The target was the mannitol-specific phosphotransferase enzyme IIA component from Bacillota.

Target sequence: MPFIQTEMIRLNQTFNTTAEAINAAGEVLHAAGCVSPAYIEAMHERQALSSVYIGNQVAIPHGTEEAKSAVQKTGISIIQVPEGVDFGGKTAKLVIGIAGVNDEHLELLSQIAVICSDEDNVERLVRAETKEEILSLFMEEVA

Starting nanobody binder, numbered sequentially along its chain: DVQLQASGGGSVQAGGSLRLSCVASQNINRFFDIGWYRQVPGSQRERVALIVFTDIGYAGSVEGRFTISRDNAKNSIYLQMNNLKPEDSAVYYCRAAHKNSYWGQGTQVTVSS

Structure prediction before any mutation:
């Protein structure tokens, strides 16, 4: 995953609402120059259409297809939420934001979903104590 | 173990249409990533169209001309190809993925000018 750097990772975050978690994932992408603020609004719109929760305590916030112009470069944000946060009646302990140029967002969504389909991978990510442990897992699974 | 059988290819003049089908040996409801890819000899296999969960995406060169769909009741994935161009000539492969990915064996599309 060439789009994951330690600067895109937030450990031990706590959120009261789905919206707070989506905002946090989007703000990491925005701070890194990946997206404009309009993309964060599109991430909320996408959650409202059908939840971005994908199973195994993982949610993958991303914008609607119409929000392509709000993406400046491809990026991934990773928010560790050990106590969990609600996503439409399901509990997520990982909130992973994605933005992609040139249709890369769907390939990223699929690649992350494959990694997170393994419950052991999710457990390792949720229990990770350093950003380097999280980064290492994604590099290990991709390679 | 899932097997995918692609069909519907053939020869057509530029401007024509074809509909590709891909039938799975098992229920495809569990696959969150389905798509069509194509390959010209000497090139890497390239993405044409994807459905990932509920999101749909197309390569820029086919957007507006091709439509991907799935019919879970028939265990089938489709690619409707309209306004075909000679540069669309390739072997087309369907793919379905969950933890593992499975590929169809390909169907040849040839578009003459």
């Amino acid at each position: 995953m060439p789009f994951i750097q330690t600067e895109m990772i937030r450990l031990n975050q706590t959120f009261n609402t789905t919206a707070e978690a989506i905002n946090a994932a989007g703000e990491v992408l925005h701070a890194a120059g990946c997206v404009s603020p309009a993309y964060i609004e599109a991430m909320h719109e996408r959650q409202a259409l059908s939840s971005v929760y994908i199973g195994n305590q993982v949610a993958i916030p991303h914008g609607t297809e119409e929000a392509k112009s709000a993406v400046q470069k491809t990026g991934i944000s990773i928010i560790q939420v050990p106590e969990g946060v609600d996503f439409g009646g399901k509990t997520a302990k990982l909130v992973i934001g994605i933005a992609g140029v040139n249709d890369e967002h769907l390939e990223l969504l699929s690649q992350i979903a494959v990694i997170c389909s393994d419950e052991d991978n999710v457990e390792r990510l949720v229990r990770a104590e350093t950003k380097e442990e999280i980064l290492s897992l994604f590099m290990e699974e991709v390679a | 173990d899932v097997q995918l059988q692609a069909s519907g290819g053939g020869s057509v003049q530029a401007g024509g249409s074809l509909r590709l089908s891909c039938v799975a040996s098992q229920n495809i409801n569990r696959f969150f990533d389905i798509g069509w890819y194509r390959q010209v000899p000497g090139s890497q296999r390239e993405r044409v169209a994807l459905i990932v969960f509920t999101d749909i995406g197309y390569a820029g060169s086919v957007e507006g001309r091709f439509t991907i769909s799935r019919d879970n009741a028939k265990n089938s994935i489709y690619l409707q190809m309209n306004n075909l161009k000679p540069e669309d000539s390739a072997v087309y492969y369907c793919r379905a993925a969950h933890k593992n990915s499975y590929w169809g064996q390909g169907t040849q599309v040839t578009v003459s000018s």

Every structure and binding effect described here was predicted by computation rather than measured.

## Design 1: V52F

The V52F variant was predicted to bind far worse than the starting design. Val52, in the binder's CDR2 loop, had rested against Leu106, Leu109 and Ser110 of a target helix. With phenylalanine there, no reliable binding pose emerged, suggesting that a space suited to a small branched side chain could not accept a ring. The starting design remained the current lead.

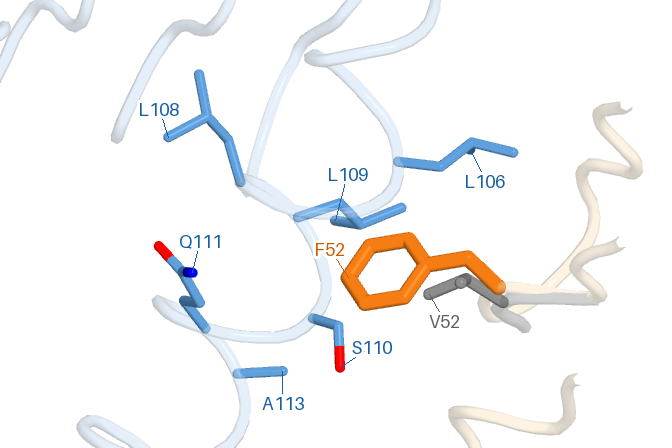
V52F laid onto the earlier pose near target Leu106, Leu109 and Ser110, with the old side chain gray, the new one orange and target residues blue. In every panel, a dashed line is a polar contact in that particular model; the text counts only contacts that most of the models share.

## Design 2: I56L/G57R

The model indicated that I56L/G57R greatly weakened the interface. In CDR2, Ile56 had grazed target Glu65 and Leu106, and Gly57 had grazed Leu106. The variant could not be placed with confidence and was dropped. A long, charged arginine may have been hard to fit beside the target leucine, although the mutations were not tested separately.

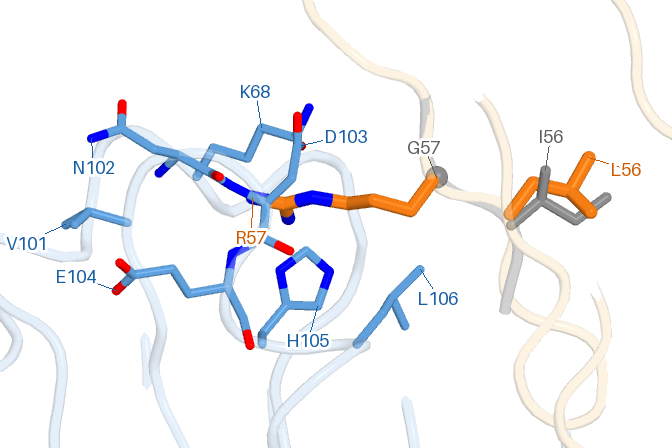
I56L/G57R laid onto the earlier pose near target Lys68, Asp103 and Leu106.

## Design 3: A97K

With A97K installed, the nanobody was predicted to be a superior binder. Ala97 in CDR3 had made no consistent contact, whereas the longer lysine reached target Ser110 and donated a hydrogen bond. Binder Phe32 also gained packing against Ser110, and binder Asp55 against target His62, so the benefit may have come partly from a closer overall fit. This design became the current lead.

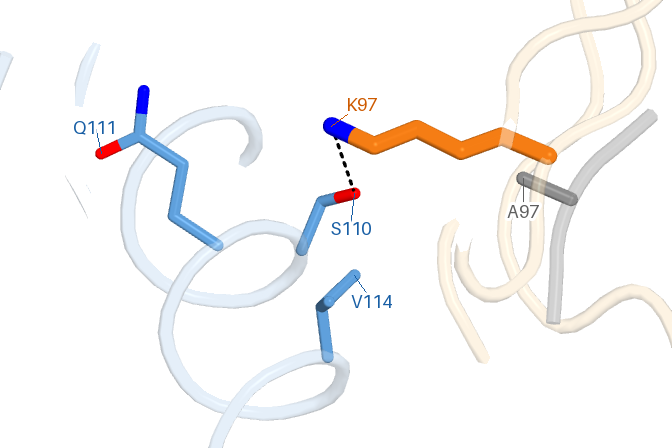
A97K with target Ser110, Gln111 and Val114.

## Design 4: H98F

When H98F was made, predicted recognition of the target continued essentially unaltered. His98 in CDR3 had only brushed target Val114 and Ser117, and phenylalanine settled against Ser117. A small polar serine presumably offered the ring little hydrophobic surface to bury. The mutation was not kept.

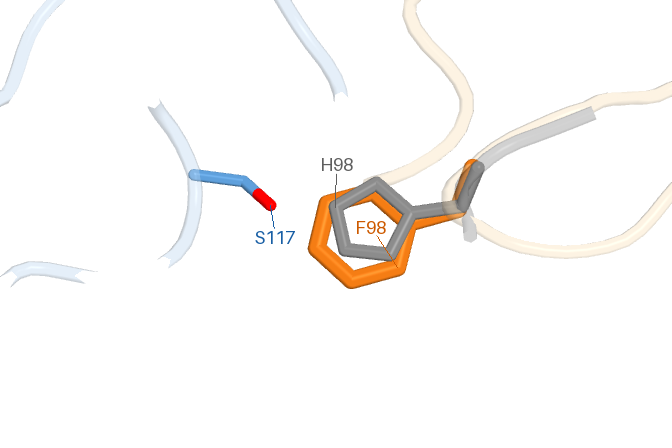
H98F with target Ser117.

## Design 5: L50F/D55S

For L50F/D55S, computed affinity fell far below that of the current lead. In CDR2, Leu50 had lain at the fringe of target Leu106. Asp55 had been much more engaged, forming a salt bridge with target Arg46, hydrogen bonding to His62 and lying against His62 and Leu106. The variant had no dependable pose and was discarded. Loss of the charge pair was a plausible cause, but added bulk at position 50 could also have contributed.

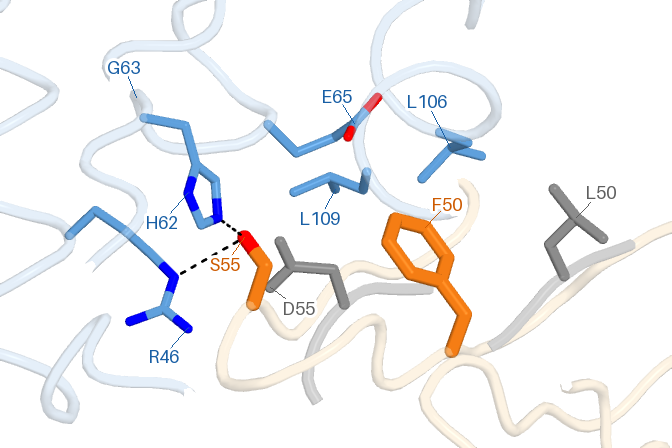
L50F/D55S with target Arg46, His62 and Leu106.

## Design 6: F53V/K99L

The F53V/K99L variant was expected to bind much worse. Valine at CDR2 position 53 met the same target residues as phenylalanine had, Ile54, Leu109 and Ala113, while CDR3 position 99 stayed marginal. The binder shifted, however: its Asp33 lost a hydrogen bond to target Ser110, and its Asp33 and Asp55 approached the like charges of target Glu107 and Glu65, respectively. The smaller valine may have filled the hydrophobic patch poorly, though K99L could not be excluded as a cause. Neither mutation was retained.

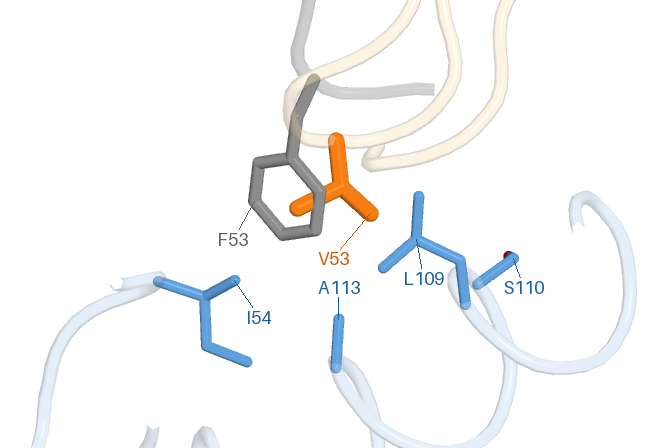
F53V with target Ile54, Leu109 and Ala113.

## Design 7: F32R

According to the model, F32R severely weakened the interface. Phe32 in CDR1 had covered target Ser110, Ala113 and Val114, but arginine lay against Ser117, farther along the helix. CDR2 slid the same way, with Val52 leaving target Leu106 and Ser110 for Ala113, and Phe53 leaving target Leu109 for Ser117. The largely nonpolar patch apparently suited a ring better than a long, charged chain. The current lead stood.

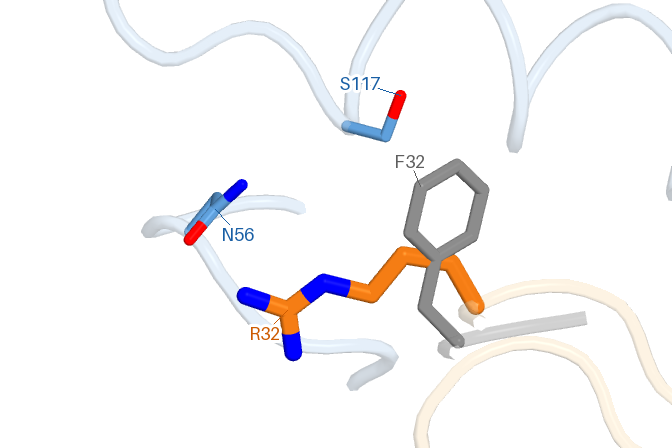
F32R near target Asn56 and Ser117, with the old binder laid onto the new pose.

## Design 8: F32D

With F32D in place, the nanobody was modelled as a far inferior binder. Aspartate gave up the ring's packing and only skimmed target Ser117. The pose moved again, separating binder Val52 from target Leu106, binder Phe53 from target Leu109, and binder Thr54 from target Arg46. Since both charges fared badly at position 32, lost packing and the cost of burying a charge seemed likelier explanations than the sign of the charge. The mutation was set aside.

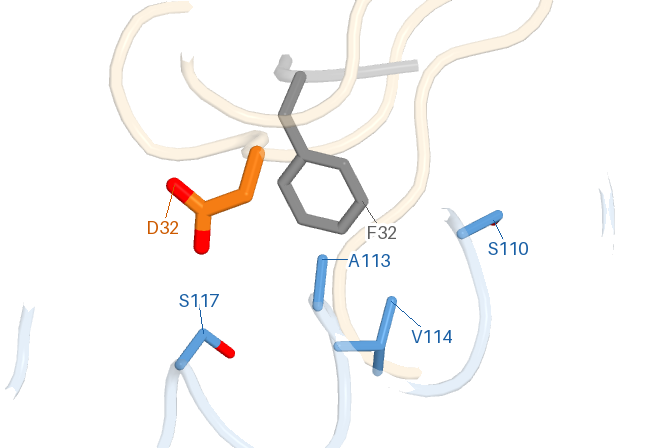
F32D with target Ser110, Ala113, Val114 and Ser117.

## Design 9: F53L/D55F

Once F53L/D55F was made, predicted recognition deteriorated sharply. In CDR2, Leu53 kept contact with target Ile54 and Ala113 but not Leu109. Phe55 spread across target Ile60, His62, His105, Leu106 and Leu109, at the expense of the aspartate's salt bridge and hydrogen bond. The binder moved, and its Thr54 and Lys97 lost their hydrogen bonds too. Broad nonpolar contact apparently could not repay these combined losses, and the current lead was unchanged.

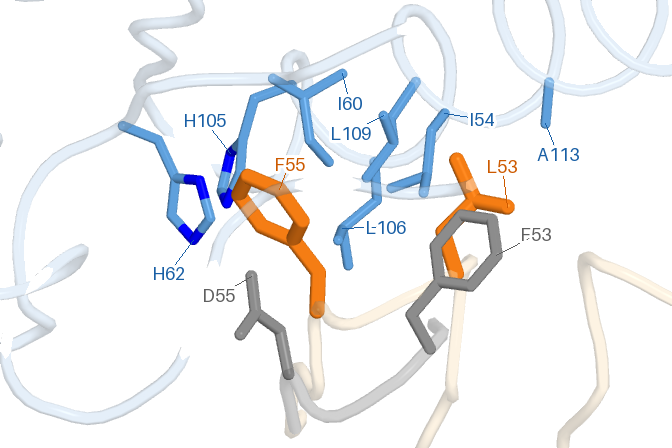
F53L/D55F with target Ile54, His62, Leu106, Leu109 and Ala113.

## Design 10: D33S/G57A

D33S/G57A greatly lowered computed affinity. Asp33 in CDR1 had hydrogen bonded to target Ser110, which the shorter serine scarcely reached, and binder Lys97 lost its bond to the same residue. Ala57 in CDR2 gained packing against target Leu106. Weaker polar pairing may have been responsible, but so might the replacement of glycine, whose backbone adopts shapes that other residues resist. Neither mutation went forward.

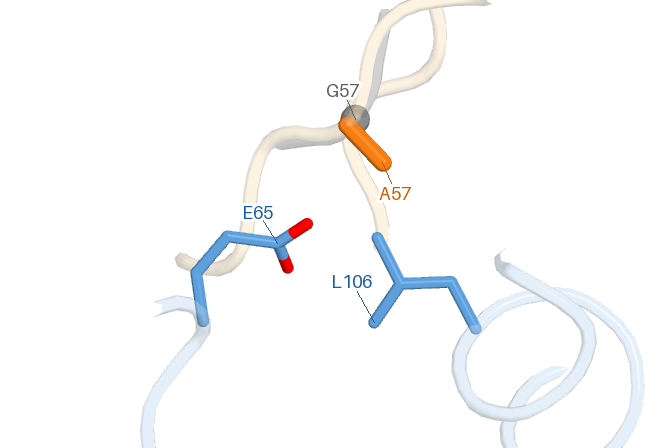
G57A with target Glu65 and Leu106.

## Design 11: F32H/T54D

The F32H/T54D variant was predicted to bind better. In CDR1, His32 kept a ring against target Ser110 and Ala113, relinquished Val114, and hydrogen bonded to both the side chain and backbone of Ser110. In CDR2, Thr54 had bonded to target Arg46, whereas Asp54 bonded to target Ser50. Binder Lys97 lost its bond to Ser110, so that bond appeared dispensable here. Histidine's combination of flat shape and polar nitrogens plausibly suited the site, although the gain could not be assigned to either mutation alone. Both joined A97K in the current lead.

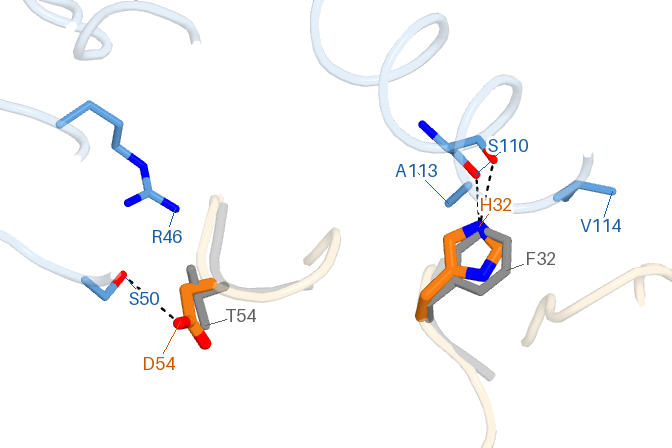
F32H/T54D with target Arg46, Ser50, Ser110 and Ala113.

## Design 12: H32W/K99F

In the model, H32W/K99F left the interface far weaker. Binder Trp32 lay across target Ala113, Val114 and Ser117 but lacked histidine's hydrogen bonds to Ser110. In CDR3, Phe99 leaned on target Ser117, which lysine had only grazed. Tryptophan may have been too large to sit as the smaller rings had, though its effect was not separated from that of K99F. The pair was rejected.

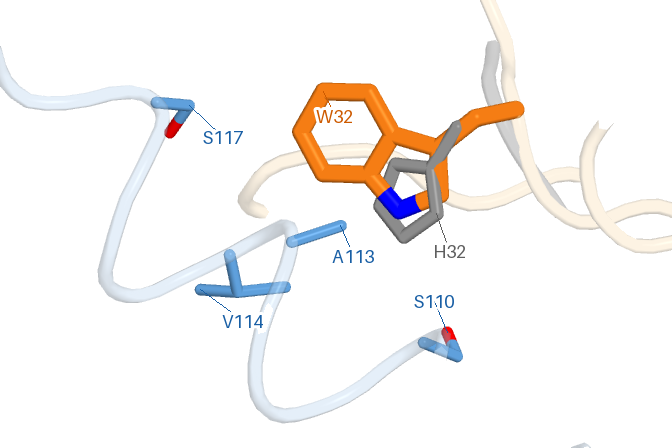
H32W with target Ser110, Ala113, Val114 and Ser117.

## Design 13: H98R

Carrying H98R, the nanobody was expected to be a roughly equivalent binder. His98 in CDR3 had made glancing contact with target Val114 and Ser117, and arginine merely brushed Val114. This position probably lay too near the rim for a new charge to matter much. The current lead was retained.

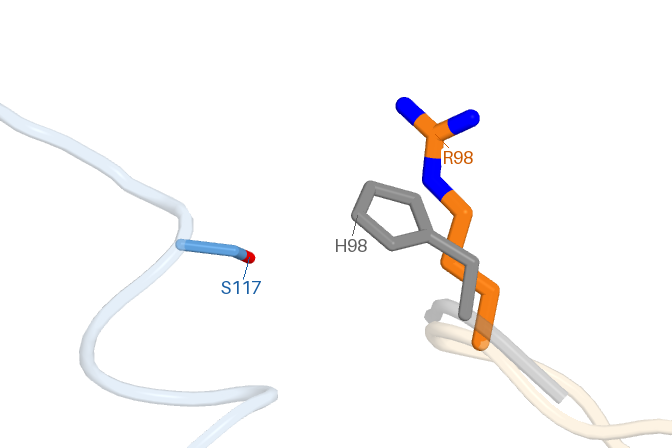
H98R with target Ser117.

## Design 14: L50V/H98N

When L50V/H98N was introduced, predicted recognition improved. Val50 in CDR2 hardly touched target Leu106, like the leucine before it. Asn98 in CDR3 kept histidine's faint contact with target Val114 but not with Ser117. These contacts did not explain the gain, and neither mutation was tested alone. Both were carried into the current lead.

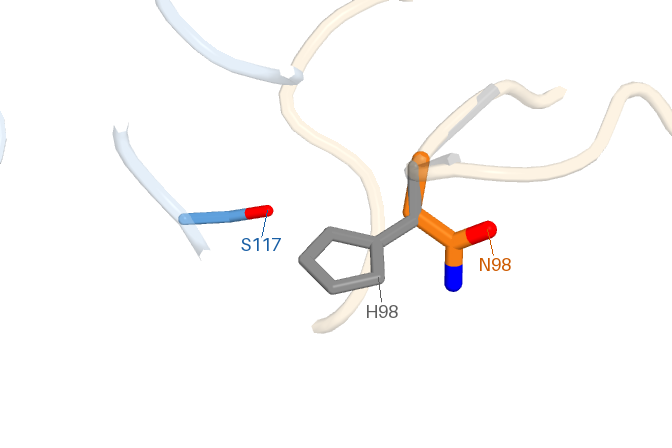
H98N with target Ser117.

## Design 15: D33V/D55E

For D33V/D55E, computed affinity dropped steeply. Binder Asp33 had rested on and hydrogen bonded to target Ser110, while binder Asp55 had engaged target Arg46, His62 and Leu106. No trustworthy pose was found for the variant. Valine's side chain cannot hydrogen bond, and glutamate holds its charge farther out than aspartate, so either could have disturbed the fit. The mutations were not adopted.

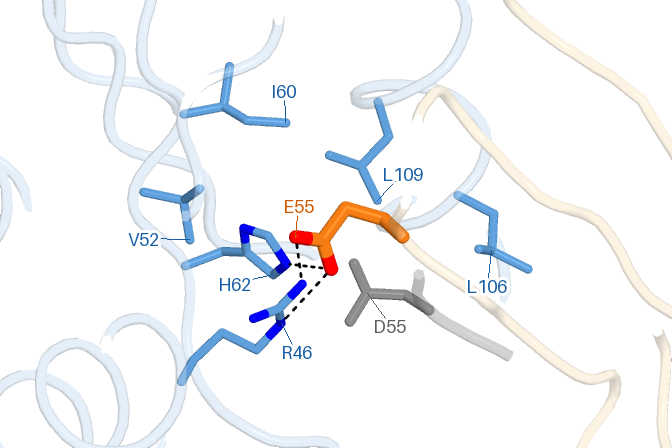
D55E with target Arg46, His62 and Leu106.

## The final design

The best overall was design 14, which carried F32H/L50V/T54D/A97K/H98N. It had a confidently modelled interface and was predicted to bind far better than the starting nanobody.

Final sequence: DVQLQASGGGSVQAGGSLRLSCVASQNINRFHDIGWYRQVPGSQRERVAVIVFDDIGYAGSVEGRFTISRDNAKNSIYLQMNNLKPEDSAVYYCRAKNKNSYWGQGTQVTVSS

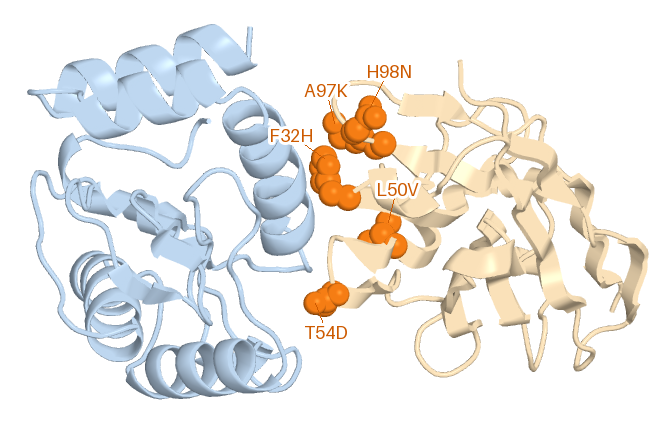
The whole final complex, with the target pale blue, the binder pale orange and side chains that differ from the start shown as orange spheres.

## What the predictions favored

The predictions favored a closely fitted hydrophobic center in CDR2: a compact valine at binder position 52 against target Leu106, Leu109 and Ser110, and phenylalanine at 53 against target Ile54, Leu109 and Ala113. Binder position 32 suited a modest ring, with histidine also offering hydrogen bonds to target Ser110.

Polar partners surrounded this center. Binder Asp55 paired with target Arg46 and His62, and binder Asp33, Asp54 and framework Arg47 paired with target Ser110, Ser50 and Glu107, respectively. In CDR3, lysine was preferred to alanine at 97, while 98 tolerated varied side chains.

The clearest things to avoid in the binder were a bulky ring at 52 and arginine or aspartate at 32. Every design that replaced Asp33, Phe53, Asp55, Gly57 or Lys99 was also predicted to bind far worse, although each carried a pair of mutations, leaving the individual costs uncertain. Added hydrophobic contact did not rescue designs that gave up polar pairing at Asp33, Asp55 or His32.